User: Which surface of the target does this binder cover? The target is a YbgC/YbaW family acyl-CoA thioester hydrolase from Chthonomonas, and the design is a 91-residue minibinder.

Target: MKGRMPLERGSQTEIRVRYAECDPMGVVHHSNYPIWFEAARSTFCRERGIDYAQMERDGYAMPVLELHCRFIKPAYYEDLVVVRTWPIECRRSLLRMGYEVWRGEELLTEAETLQMLIERASGKPRRFSEALYERFMSPKIV

Starting binder: GKKRSKAVEKILSRLEKEKGYDIVEVKLLKSPSSPSSAISAILSKLDKDSSVPKPSDGKVVDMPVLVLNPNGAPVPFGDDSEAMVFLLKKR

Advisor: It covers an exposed strand, target Leu65 to Phe71, and a helical patch around target His30, Ser31 and Pro34. The binder's second strand pairs with that strand, its second helix lies on the patch, and a loop reaches toward target Met116. All structures and outcomes here are computed predictions, not laboratory measurements.

User: The first round is L46A, in the binder's second helix, where Leu46 has no lasting target contact. Does it tighten or loosen the modelled complex?

Advisor: It tightens the modelled complex and is kept. Ala46 also stays clear of the target, but binder Asp47 gains a hydrogen bond to target His30, while binder Ser36 loses one to the backbone of target Pro34. The smaller side chain may let the helix settle differently.

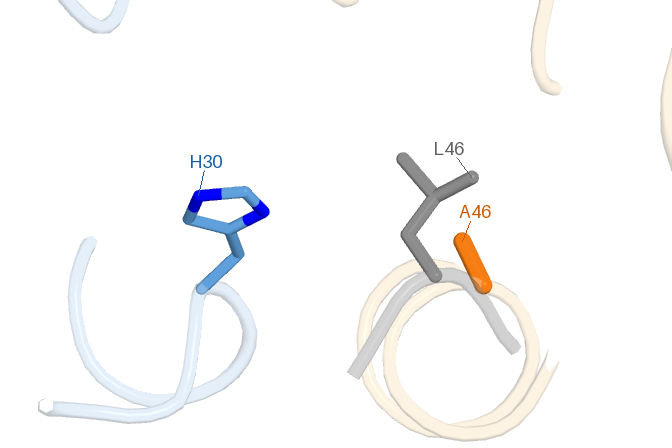
L46A near target His30, with the old side chain gray, the new one orange and target residues blue. Only one of the repeated predictions is pictured each time, with dashes for its possible hydrogen bonds; the text follows the consensus of the predictions, so the two can differ.

User: In the same helix, Ile39 rests on target Pro34, Val64 and Leu67, and Ser44 grazes target Ser31. Does I39Q with S44A improve on the best design so far?

Advisor: No, predicted binding declines, and both are dropped. Gln39 keeps Pro34 and Leu67 but loses Val64, while Ala44 still grazes Ser31. A polar amide may suit this hydrophobic patch poorly, though the round cannot separate the mutations.

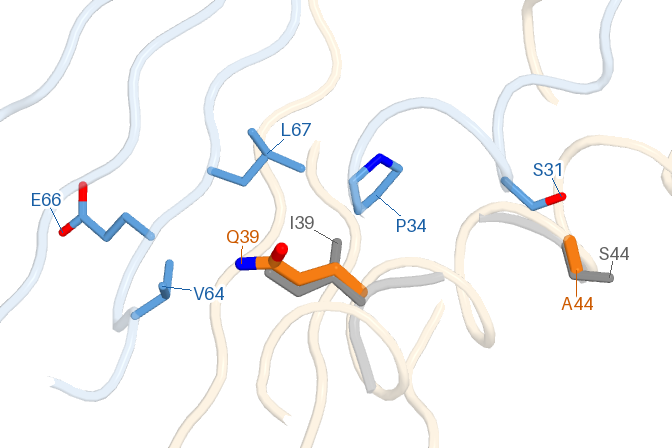
I39Q and S44A with target Ser31, Pro34, Val64 and Leu67.

User: Leu28, in the binder's first strand, makes no consistent target contact. If the binder carried L28E, would binding get stronger?

Advisor: Yes, it is predicted to get stronger, so L28E stays. Glu28 is also off the interface, although binder Ser36 regains its hydrogen bond to the backbone of target Pro34. The contacts offer no direct explanation.

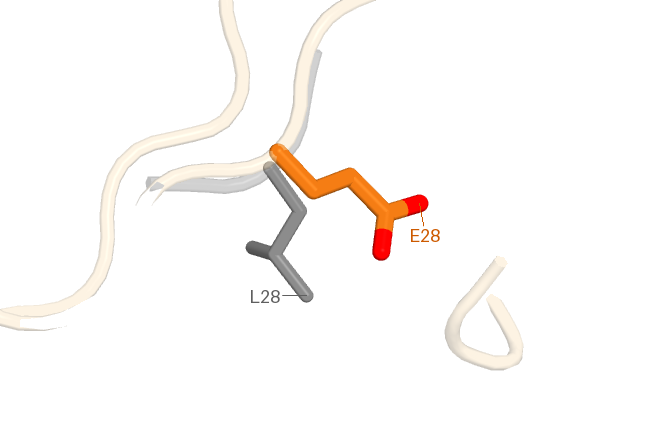
L28E, with no target residue near enough to draw.

User: Binder Ile42, in the second helix, has no stable target contact, while Val67, in the second strand, pairs its backbone with target Leu65. Is binding diminished by I42V with V67F?

Advisor: Yes, predicted binding is greatly diminished, and the pair is dropped. Phe67 keeps the pairing and lies against target Val64 and Leu65, but binder Asp47 loses its hydrogen bonds and packing with target His30. Val42 remains off the interface. Trimming it might disturb the helix, but neither mutation can be blamed alone.

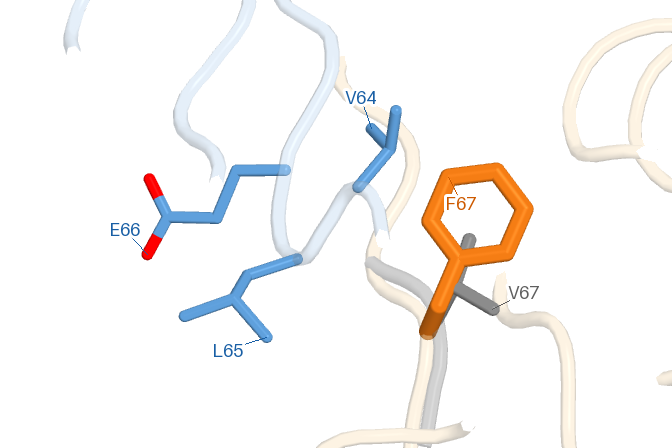
V67F beside target Val64, Leu65 and Glu66.

User: Binder Ser37, in the second helix, is off the interface, and Pro64, in the second strand, touches target His68. After S37E and P64L, does binding go down?

Advisor: No, predicted binding goes up, and both carry forward. Glu37 makes no lasting contact, and Leu64 still touches His68. The binder shifts: its Pro35 moves from target Val64 to Pro34, and its Ser36 trades hydrogen bonds with target Pro34 and Glu38 for one to the Ser31 backbone. Leucine generally suits a strand better than proline, and glutamate suits a helix better than serine, so either could contribute.

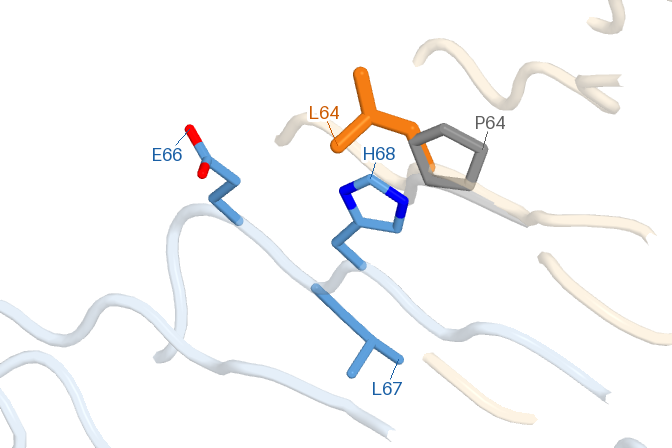
P64L beside target Glu66, Leu67 and His68.

User: Val61, in the binder's second strand, pairs its backbone with target Phe71. Does V61R tighten or loosen the complex?

Advisor: It loosens the modelled complex sharply, so valine stays. Arg61 keeps the backbone bond, but the binder sits in a different orientation. A compact, strand-favoring side chain probably supports this edge better than a long, charged one.

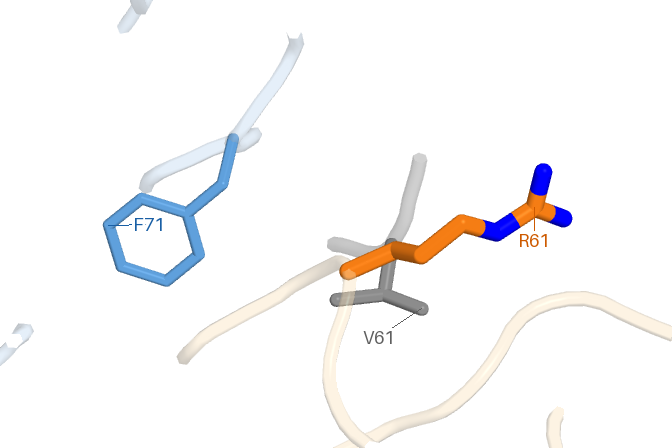
V61R next to target Phe71.

User: Binder Leu43, in the second helix, just brushes target His30, and binder Leu64 touches target His68. Does L43M with L64F improve on the best design so far?

Advisor: No, computed binding declines, and neither is kept. Met43 settles against His30, Phe64 covers target Glu66 and His68, and binder Tyr21 also reaches His68. The added packing does not explain the decline, so more contact need not mean a better fit.

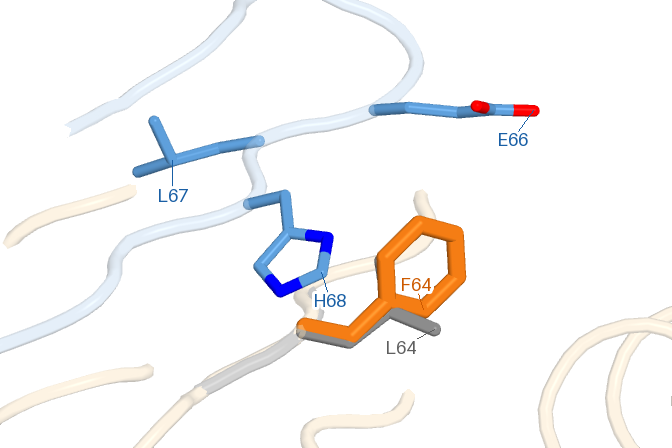
L64F with target Glu66, Leu67 and His68.

User: Pro74, in the binder loop after the second strand, rests on target Leu65 and Met116. Would P74S make binding stronger?

Advisor: No, it is expected to weaken greatly, so proline stays. Ser74 only skims target Leu65 and Glu66. Packing is also lost between binder Ser36 and target Ser31, and between binder Val60 and target Ile72. Proline's ring probably supplies both a nonpolar surface and loop rigidity.

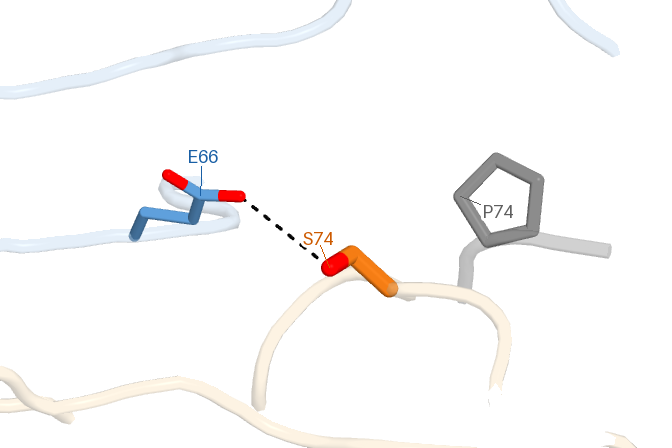
P74S near target Glu66, with the old binder overlaid on the new pose.

User: Pro35, early in the binder's second helix, sits against target Pro34. Is binding diminished in the P35D variant?

Advisor: Yes, severely in the prediction, and it is dropped. Asp35 holds no target contact. Binder Ser36 moves from target Ser31 to Pro34, binder Ile39 leaves target His30, and binder Ser34 gains a backbone bond to target Val64. A carboxylate probably cannot replace the ring-to-ring packing that positions the helix.

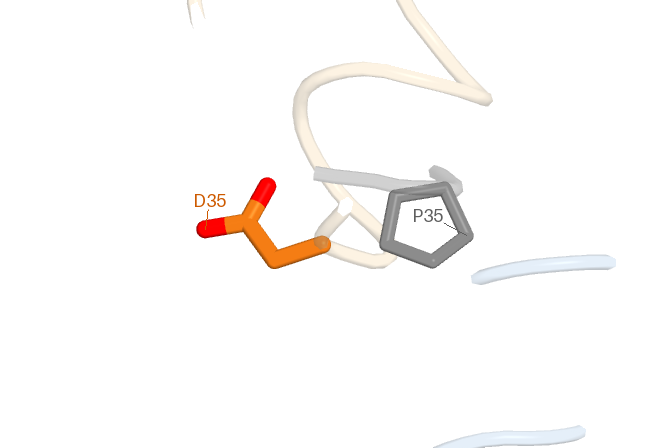
P35D, with the old binder overlaid on the new pose and no target residue near enough to draw.

User: Binder Val67 pairs with and leans on target Leu65, while Asn69, in the following loop, has no stable contact. After V67F with N69D, does binding go down?

Advisor: No, predicted binding goes up, and both are kept. Phe67 retains the pairing and covers target Val64 and Leu65, while Asp69 stays off the interface. In the binder loop, Pro74 leaves Leu65, Pro76 reaches target Met116, and Phe77 gains a backbone bond to Val64. The aromatic ring may help seat this loop, but V67F fares badly alongside I42V, so the accompanying mutations appear to matter.

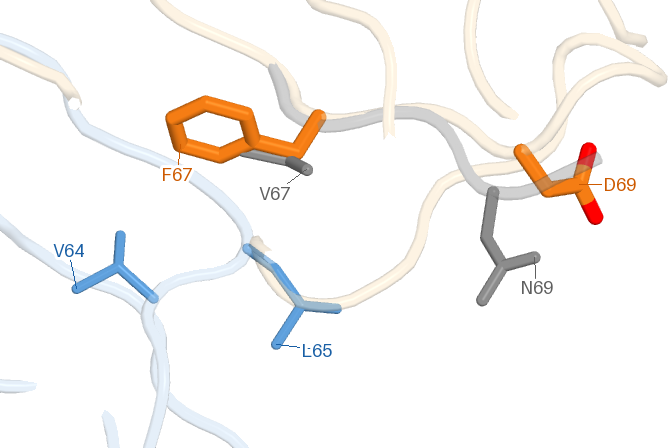
V67F and N69D with target Val64 and Leu65.

User: Binder Ile39 now touches target His30, Ser31 and Pro34, and binder Leu64 touches target Glu66 and His68. Does I39L with L64E tighten or loosen the complex?

Advisor: It loosens the modelled complex considerably, and both are dropped. Leu39 touches target Pro34 and Leu67, and binder Pro35 loses Pro34. Glu64 hydrogen-bonds to His68 but brings its negative charge close to Glu66. Charge repulsion and altered helix packing are both plausible causes.

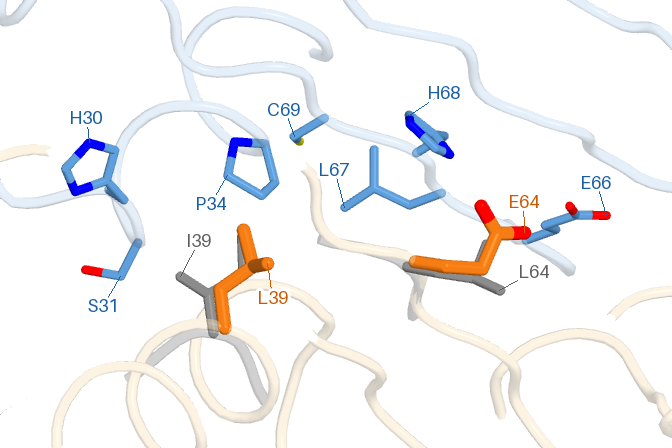
I39L and L64E with target His30, Pro34, Glu66, Leu67 and His68.

User: Leu15, in the binder's first helix, grazes target His68. Met63, in its second strand, pairs with target Cys69 and lies against target Phe71. Does L15V with M63E improve on the best design so far?

Advisor: No, predicted binding declines steeply, and neither stays. Val15 loses touch with the target. Glu63 keeps methionine's contacts and adds a hydrogen bond to target His30, while binder Arg14 comes near the like-charged target Arg96. Placing a carboxylate against Phe71 may cost more than the new bond repays, although L15V could contribute.

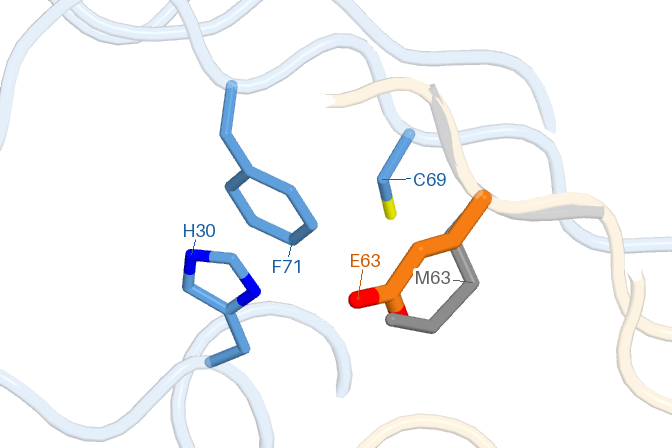
M63E among target His30, Cys69 and Phe71.

User: With binder Ile39 still on target His30, Ser31 and Pro34, would I39V make binding stronger?

Advisor: No, predicted binding stays about the same, and isoleucine remains. Val39 touches the same residues. Both side chains are hydrophobic and branch at the beta carbon, which may matter more than the extra carbon.

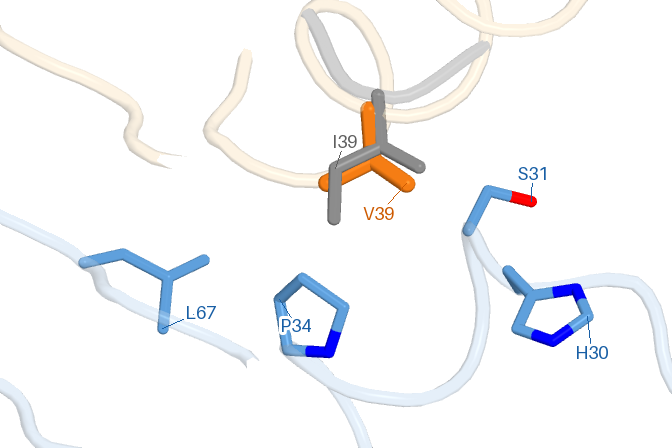
I39V with target His30, Ser31, Pro34 and Leu67.

User: Is binding diminished when I39Q alone replaces that isoleucine on the same patch?

Advisor: Yes, computed binding is greatly diminished, so it is dropped. Gln39 leaves target His30 and Ser31, lies against Pro34, Val64 and Leu67, and hydrogen-bonds to the Val64 backbone. Binder Pro35 and Ser36 lose their holds on target Pro34 and Ser31. The longer, polar side chain appears to unseat the helix.

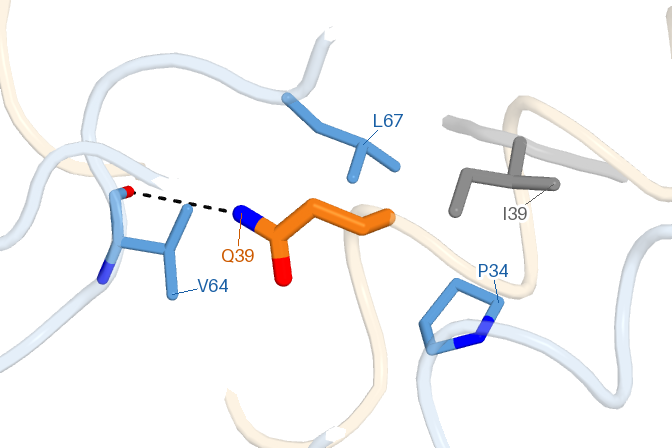
I39Q with target Pro34, Val64 and Leu67, the old binder overlaid on the new pose.

User: Pro76, in the binder loop, nestles against target Pro63, Leu65 and Met116. After P76I, does binding go down?

Advisor: Yes, predicted binding goes far down, and proline stays. Ile76 touches target Gly123 instead, and the binder shifts, losing the same Pro35 and Ser36 contacts. Hydrophobicity alone seems insufficient here, and the loop probably needs proline's shape.

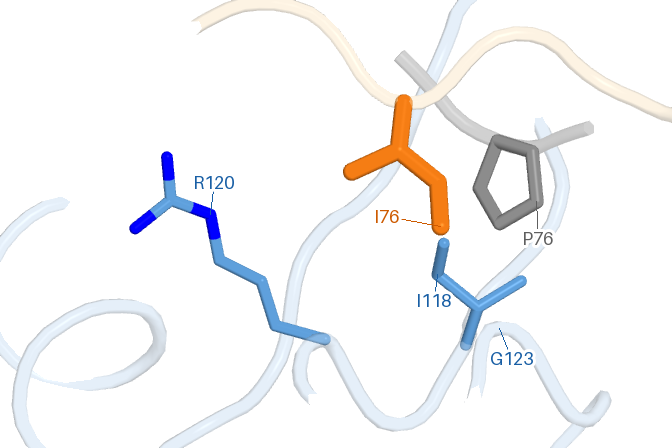
P76I with target Ile118, Arg120 and Gly123, the old binder overlaid on the new pose.

User: Leu88, in the binder's third strand, lightly touches target His68. Does L88Y tighten or loosen the complex?

Advisor: It loosens the modelled complex greatly and is dropped. Tyr88 makes no lasting target contact, and binder Pro35 and Ser36 again lose their partners. The larger ring may disturb the binder's own packing, but the contacts leave the cause unclear.

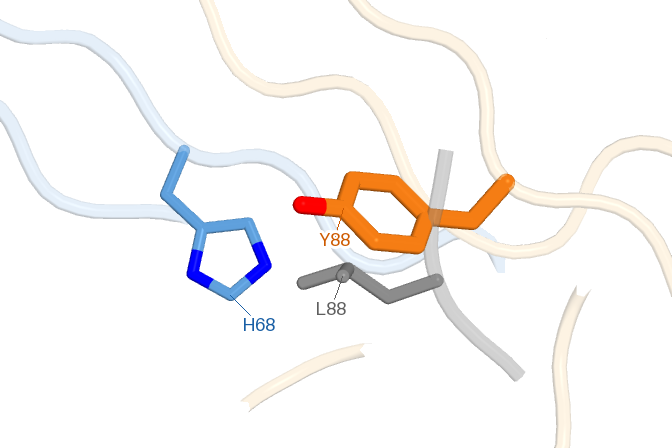
L88Y near target His68.

User: Which design is best overall?

Advisor: The one carrying L28E, S37E, L46A, P64L, V67F and N69D. It is predicted to bind far better than the start, with a confidently modelled interface.

Final binder: GKKRSKAVEKILSRLEKEKGYDIVEVKELKSPSSPSEAISAILSKADKDSSVPKPSDGKVVDMLVLFLDPNGAPVPFGDDSEAMVFLLKKR

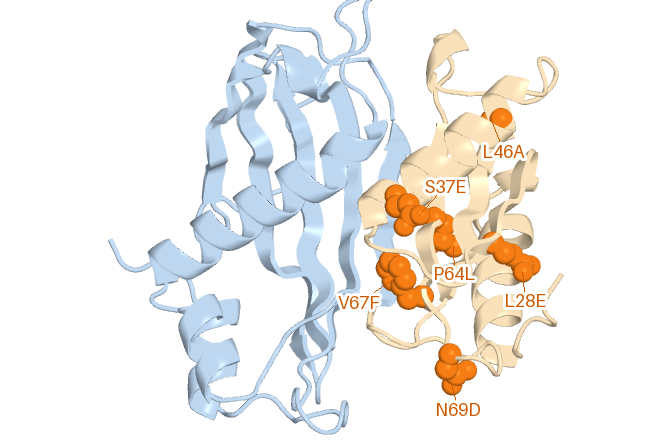
The final complex, with the target pale blue, the binder pale orange and side chains changed from the start as orange spheres.

User: What does this target want from a binder?

Advisor: The predictions favor a strand whose positions 61, 63, 65 and 67 pair with the backbones of target Phe71, Cys69, Leu67 and Leu65. Nonpolar side chains suit these positions, while binder Asp62 forms a salt bridge with target Arg70. Leu64 and Phe67 belong to the best design, though neither is tested alone.

On the target's His30, Ser31 and Pro34 patch, they favor binder Pro35, a hydrogen-bonding Ser36, and isoleucine or valine at 39. In the binder loop, they favor prolines at 74 and 76, the latter against target Pro63, Leu65 and Met116. Ala46 and Glu28 help without lasting target contact.

They disfavor aspartate at binder position 35, glutamine at 39, arginine at 61 and tyrosine at 88. Glutamate at 63 or 64, beside target Phe71 or Glu66, also looks unfavorable, though that evidence comes only from paired mutations.